# Nanobody design against an Aquimarina TerB family protein

The target was a TerB family tellurite resistance protein from Aquimarina, or possibly one domain of it. The site was a largely helical surface, with hydrophobic side chains among polar and charged ones, and a short adjoining loop.

Target sequence: MDYTHKEKLSLLSEMIELAKSDNELKNSELAFISLVAASLGITKDEVVNLIDNPVKKVILNSEFERIVQLHRLILVMNIDEQTNLKEIIAIKNVGLRMGLPPQAIDEVFQEMMKHKDRIIPTNVLMQIFKKFHN

Starting nanobody (VHH) sequence: QVQLAETGGGLVQPGGARTLSCAASESLGNFFYLGWYRQAPGKPRELVAEIMGFGGATYGDSLKGRFTISRDNAANTVNLQMNNLAPEDTALYYCNAYEYKDGRVREYWGQGTQVTVSS

Here is the predicted structure of the unmutated complex.
């Protein structure tokens, strides 16, 4: 397991806060967040607690893990199949705070908009970020 | 008011199989969490299996491989297939669901269905 318990709660809290950013939290968004929580070994009760008790964000040391978290945020944003400027700005700001290259973040959103379902494969995401490191 | 109704319990021979079914009074899509729990006499309630709206399922540690949780959207049920049953699986089995509505998490439980594995 690559994450501490505190890091896991931080990742989930970030997803919940994104889901709340444009509208009331939806069951479809919570269903996805709960799936991620289960994969991280975080209980349903801990997820429910995070809804009203967000935790301080912890930036992961690994660039790979920061990119994976950005991907999770994009997936949460696209669950309702609507693009919302507030959510796009929020995800861009999260990526910048993680220290990810601004131009790579912008290209991720351009690539996302080419897809009807707004889903970017993980390998494409990684290729974009590699471009701005080399 | 959401209602959850479990069926399929009863007496089972060791090594046998049983399918439990949980019918919900609302669409399964209204819940962000669906699960099966069980409680044996003198023991705390424990998670058996859980399933999210996208089909991701997880299982209690000792139960993986013998039990399968699934959704039947046409019947609007959450099902628990139990195989290779043993006396230690004797318990009251409960359906559980969570809904986010009106700014609040709502938790629902069924009344439970008894599974008894003869020794």
């Amino acid at each position: 397991m690559d994450y501490t318990h505190k890091e896991k709660l931080s990742l989930l809290s970030e997803m919940i806060e994104l889901a709340k950013s444009d509208n009331e939290l939806k069951n479809s968004e919570l269903a996805f967040i709960s799936l991620v929580a289960a994969s991280l070994g975080i209980t349903k009760d801990e997820v429910v607690n995070l809804i009203d008790n967000p935790v301080k964000k912890v930036i992961l040391n690994s660039e790979f893990e920061r990119i994976v978290q950005l991907h999770r945020l994009i997936l949460v944003m696209n669950i309702d199949e609507q693009t919302n400027l507030k959510e796009i700005i929020a995800i861009k700001n999260v990526g910048l705070r993680m220290g990810l290259p601004p131009q790579a973040i912008d290209e991720v959103f351009q690539e996302m908009m080419k897809h009807k379902d707004r889903i970017i494969p993980t390998n494409v995401l990684m290729q974009i970020f590699k471009k701005f490191h080399n | 008011q959401v209602q959850l109704a479990e069926t399929g319990g009863g007496l089972v021979q060791p090594g046998g199989a049983r399918t439990l079914s949980c019918a919900a009074s609302e669409s399964l899509g209204n819940f962000f969490y669906l699960g099966w729990y069980r409680q044996a006499p003198g023991k705390p309630r424990e998670l058996v299996a859980e399933i999210m709206g996208f089909g991701g399922a997880t299982y209690g540690d000792s139960l993986k491989g013998r039990f399968t949780i699934s959704r039947d959207n046409a019947a609007n049920t959450v099902n628990l297939q139990m195989n290779n049953l043993a006396p230690e699986d004797t318990a009251l089995y409960y359906c559980n669901a969570y809904e986010y509505k009106d700014g609040r998490v709502r938790e629902y439980w069924g009344q439970g269905t008894q599974v008894t594995v003869s020794s």

All structures and outcomes here were computed, and none was tested in the laboratory. Residues are numbered sequentially along each chain, not by an antibody scheme.

In the starting model, the binder met the target with all three complementarity-determining loops (CDR1 to CDR3) and with framework Tyr37. Each step was made on the working design, the best one so far, and compared with it.

1. p.Tyr100His left predicted affinity about level and was not kept. In CDR3, Tyr100 had rested against target Leu25, Leu30 and Ile51, with a backbone hydrogen bond to Asn27. Histidine preserved these contacts and added a hydrogen bond to the target's Leu25 backbone, for no net benefit.

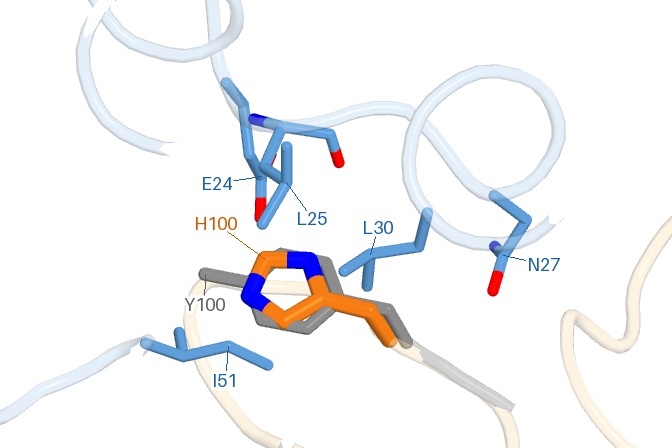
Binder change p.Tyr100His, with the old side chain gray, the new one orange, and target residues including Leu25, Asn27, Leu30 and Ile51 blue. In every panel, a dashed line is a polar contact in that particular model; the text counts only contacts that most of the models share.

2. p.Phe32Leu scored far below the working design. The binder's Phe32, in CDR1, had packed against target Asn27, Leu30 and Ala31, whereas the variant could not be placed reliably. Leucine is also hydrophobic, so the ring's size or flat shape probably mattered.

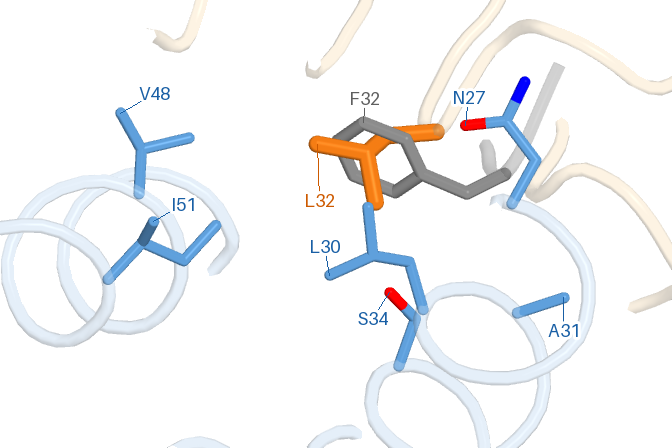
Change p.Phe32Leu beside target Asn27, Leu30 and Ala31.

3. With p.Phe31His/p.Tyr33Gln/p.Tyr100Asn, predicted affinity fell sharply. In CDR1, Phe31 had only grazed target Asn27, while Tyr33 had lain against target Lys44. No dependable binding mode emerged. Lost aromatic packing at binder positions 33 and 100 was a plausible cause, but the changes were not separated.

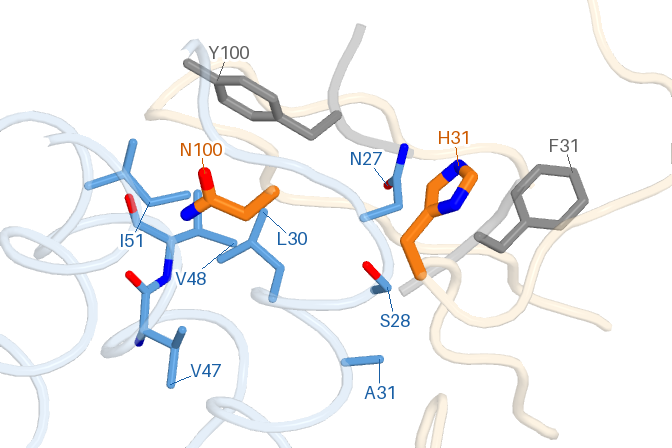
Changes p.Tyr100Asn and p.Phe31His, overlaid on the earlier pose, near target Asn27, Leu30 and Ile51.

4. p.Asn30Tyr/p.Met52Leu/p.Tyr100Met was predicted to destabilize the complex greatly. Asn30 in CDR1 had made a backbone hydrogen bond to target Asn27, and Met52 in CDR2 had covered target Ser34 and Leu35. The variant's placement was uncertain, and no single change could be blamed.

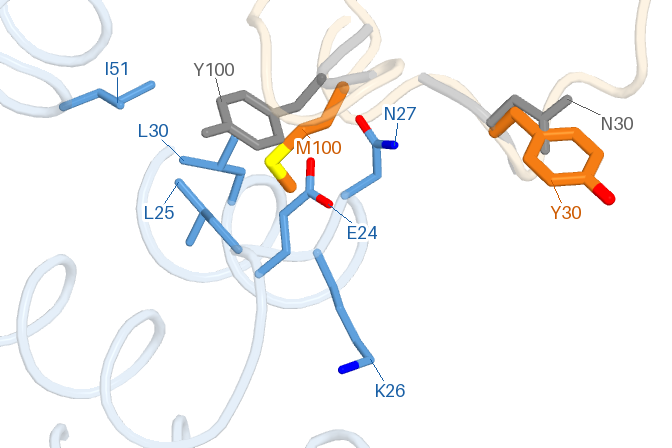
Changes p.Tyr100Met and p.Asn30Tyr, overlaid on the earlier pose, near target Leu25, Asn27 and Leu30.

5. p.Phe32Met lowered predicted affinity steeply. The ring's contacts with target Asn27, Leu30 and Ala31 gave way to an unresolved interface. Flexible methionine, like branched leucine, failed to stand in for phenylalanine, suggesting that this helical surface favored a broad, rigid ring.

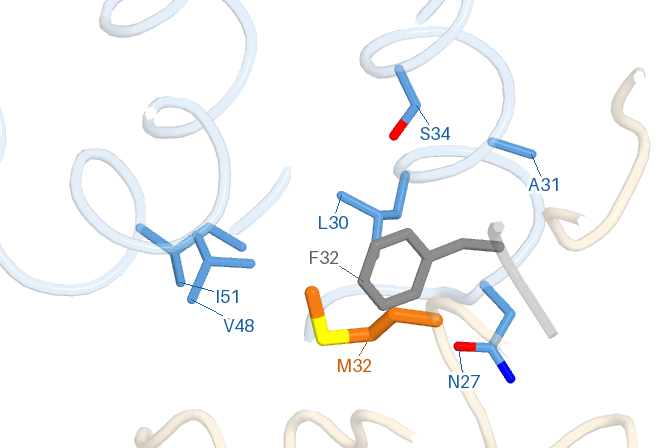
Change p.Phe32Met beside target Asn27, Leu30 and Ala31.

6. p.Phe32Gly/p.Glu50Leu/p.Phe54Trp scored far below the working design. In CDR2, Glu50 had brushed target Ala38, and Phe54 had leaned on the target's Ala31, Phe32 and Ile79. The new contacts could not be trusted. Removing the binder's Phe32 ring may have been enough, given steps 2 and 5, although the other changes could have contributed.

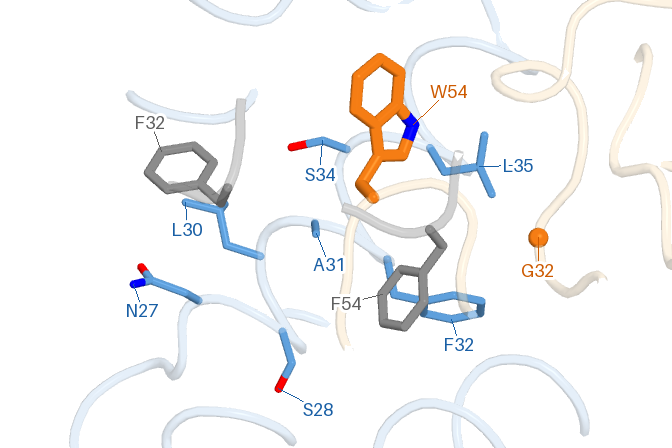
Changes p.Phe54Trp and p.Phe32Gly with the target's Leu30, Ala31, Phe32 and Leu35.

7. After p.Phe31Asp/p.Phe54Leu/p.Tyr100Asn, predicted affinity dropped a long way. Each CDR lost an aromatic ring, and the binder found no convincing position. Small, polar asparagine may have been a poor partner for target Leu25, Leu30 and Ile51, but it was never tried alone.

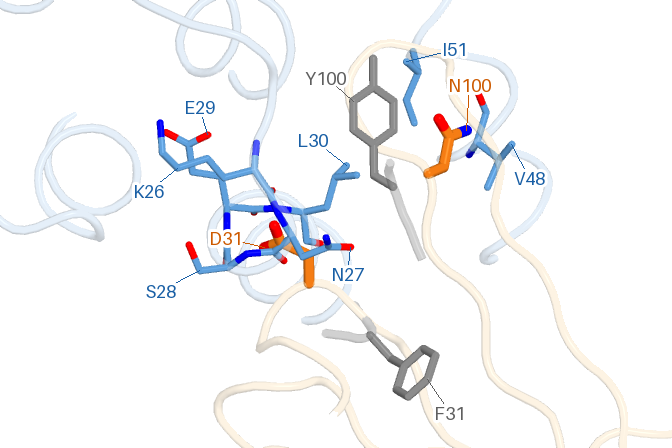
Changes p.Tyr100Asn and p.Phe31Asp, overlaid on the earlier pose, near target Asn27, Leu30 and Ile51.

8. p.Phe31Gln/p.Phe54Met/p.Tyr100Ala scored below the working design, which was still the starting sequence. The same three rings were removed, and the interface was again ill defined. Alanine was probably too short to cover the hydrophobic patch under binder Tyr100, though its effect was not isolated.

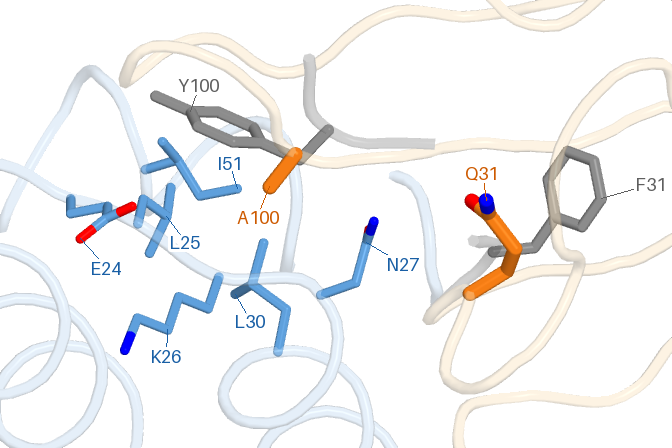
Changes p.Tyr100Ala and p.Phe31Gln near target Leu25, Asn27, Leu30 and Ile51.

9. p.Phe54Met alone raised predicted affinity and was carried forward. Phenylalanine had touched the target's Ala31, Phe32 and Ile79, whereas methionine made no lasting contact, and binder Tyr98 lost its hydrogen bond to target Lys44. These contacts did not explain the gain. The result suggested that the loss in step 8 involved the changes at binder positions 31 or 100.

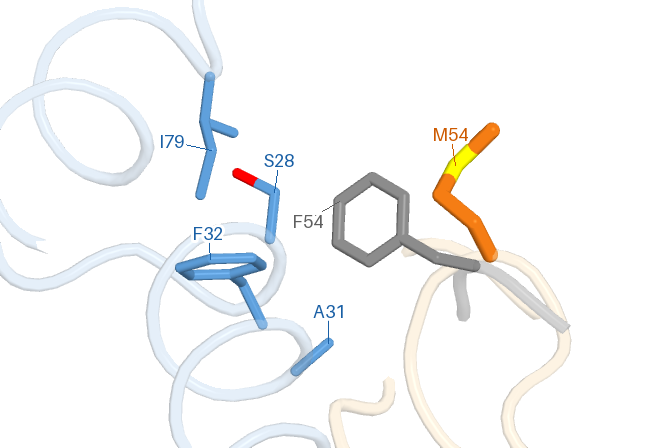
Change p.Phe54Met with the target's Ser28, Ala31, Phe32 and Ile79.

10. p.Phe31Ser/p.Tyr33Leu/p.Thr58Leu was predicted to destabilize the complex severely and was discarded. Binder Phe31 and Thr58 (CDR2) had only skimmed target Asn27 and Ala38, respectively, while Tyr33 had packed against target Lys44. A ring can shelter the hydrocarbon part of lysine, so losing Tyr33 was one possible cause, but the variant gave no reliable structure to check.

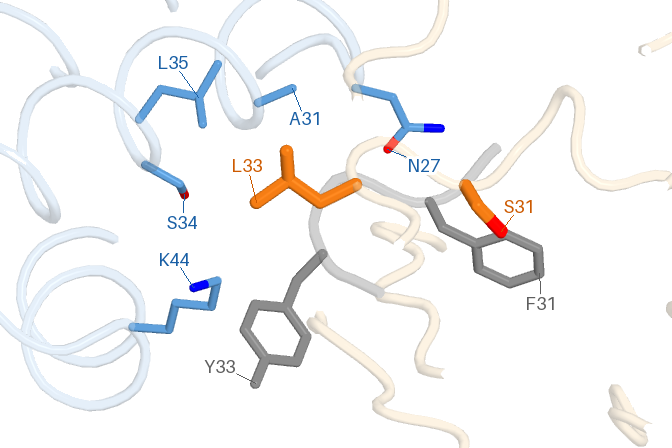
Changes p.Tyr33Leu and p.Phe31Ser near target Asn27, Ser34 and Lys44.

11. With p.Phe32Asn/p.Gly53Arg/p.Gly56Pro, predicted affinity fell heavily. Binder Phe32 had by now also reached target Val48, and the two CDR2 glycines had lightly touched target Ala31 and Leu35. The variant's orientation was unclear. Loss of the ring was a likely contributor, and replacing the glycines may also have strained the loop.

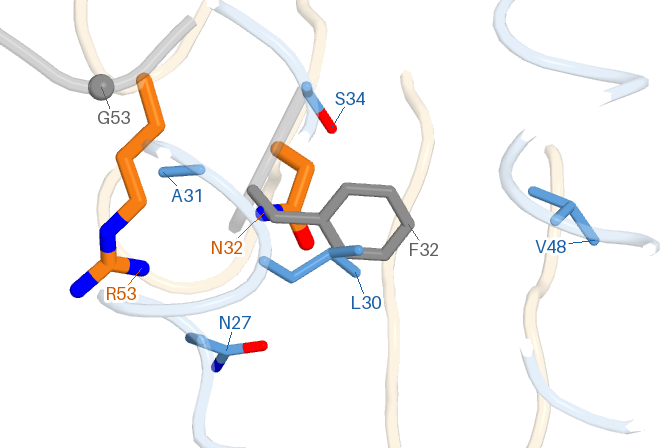
Changes p.Phe32Asn and p.Gly53Arg near target Asn27, Leu30, Ala31 and Val48.

12. p.Asn30Ser/p.Gly55Arg/p.Glu99Gln was predicted to stabilize the complex, and all three changes joined the working design. Ser30 kept the backbone hydrogen bond to target Asn27, Arg55 in CDR2 had no consistent partner, and Gln99 in CDR3 grazed Asn27, all as before. Elsewhere, binder Tyr33 gained packing against target Ser34, and binder Glu50 formed a salt bridge with target Lys44. The benefit may therefore have been indirect, and it could not be assigned to one change.

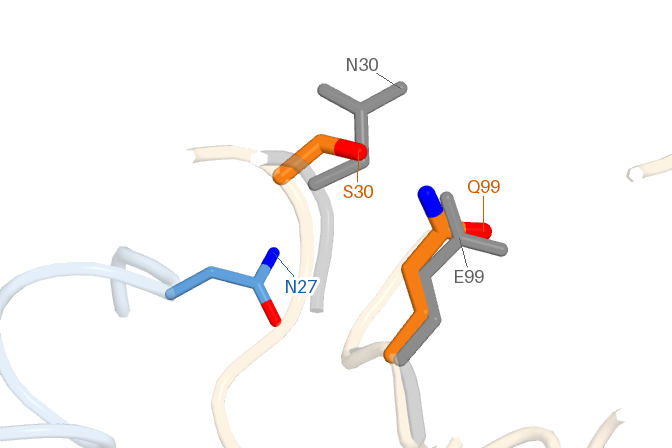
Changes p.Asn30Ser and p.Glu99Gln beside target Asn27.

13. p.Met52Gly scored below the working design and was dropped. Methionine had stretched across target Ser34, Leu35 and Ala38, whereas glycine made only glancing contact with the target's Ala31, Phe32, Ser34 and Leu35. Removing the side chain probably left this helical face poorly covered.

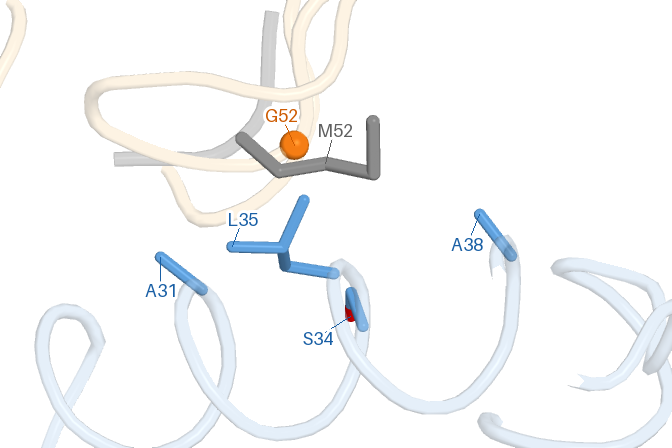
Change p.Met52Gly beside target Ala31, Ser34, Leu35 and Ala38.

14. p.Gly53Leu lowered predicted affinity and was set aside. Like glycine, leucine scarcely reached target Ala31. Binder Met54 gained packing against the target's Ala31 and Phe32, as did binder Tyr59 against Leu35, but both contacts acquired in step 12 disappeared. The added bulk may have shifted the binder, trading the salt bridge for less useful packing.

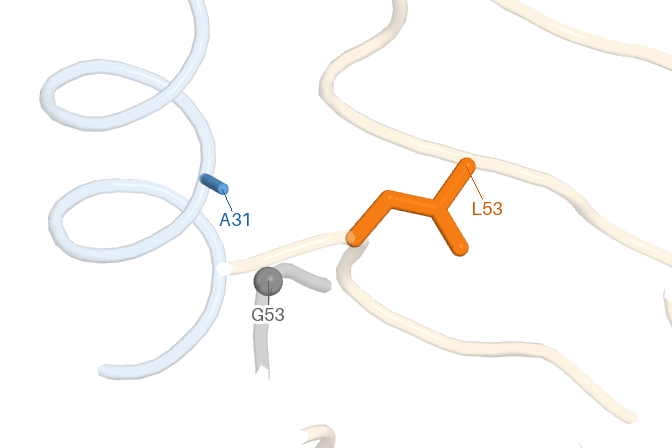
Change p.Gly53Leu beside target Ala31.

15. p.Tyr100Arg scored about level with the working design and was not adopted. Arginine retained the packing against target Leu25, Leu30 and Ile51 and the backbone hydrogen bond to Asn27, and added a salt bridge to target Glu24. As with histidine, the extra polar contact brought no clear gain, perhaps because it competed with water.

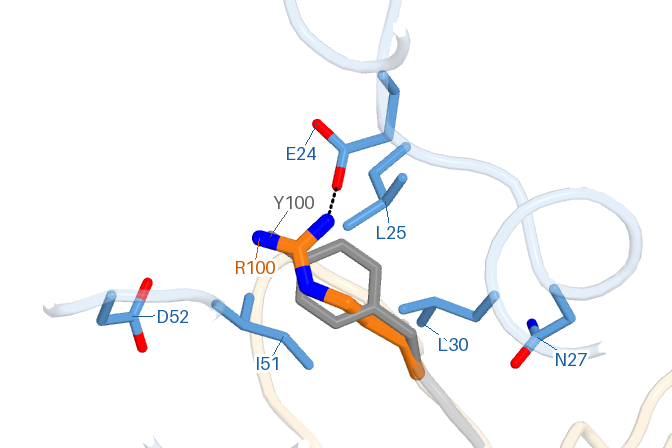
Change p.Tyr100Arg near target Glu24, Leu25, Leu30 and Ile51.

The best design overall came from step 12 and carried p.Asn30Ser/p.Phe54Met/p.Gly55Arg/p.Glu99Gln. It scored far above the start, and its interface was predicted with moderate confidence.

Final sequence: QVQLAETGGGLVQPGGARTLSCAASESLGSFFYLGWYRQAPGKPRELVAEIMGMRGATYGDSLKGRFTISRDNAANTVNLQMNNLAPEDTALYYCNAYQYKDGRVREYWGQGTQVTVSS

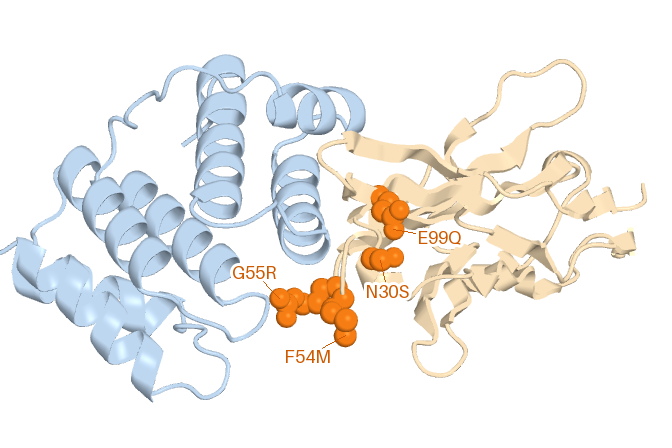
The whole final complex, with the target pale blue, the binder pale orange and the side chains that differ from the start as orange spheres.

Against this target, the predictions favored hydrophobic coverage of the helices, supported by polar contacts to Asn27 and Lys44. The clearest preferences in the binder were for phenylalanine at 32, a substantial side chain such as methionine at 52, and glycine over leucine at 53. Position 100 accepted tyrosine, histidine or arginine, each large enough to cover target Leu25, Leu30 and Ile51. Position 54 did better with methionine than with phenylalanine, despite making less contact.

In the favored model, binder Tyr33, Tyr37, Glu50 and Tyr98 surrounded target Lys44, binder Tyr98 and Val105 covered target Val48, and binder Ser30 and Tyr100 made backbone hydrogen bonds to target Asn27, although most of these roles were not tested singly. The predictions argued against aliphatic replacements for binder Phe32, removing the side chain at 52, adding bulk at 53, and stripping several aromatic rings at once.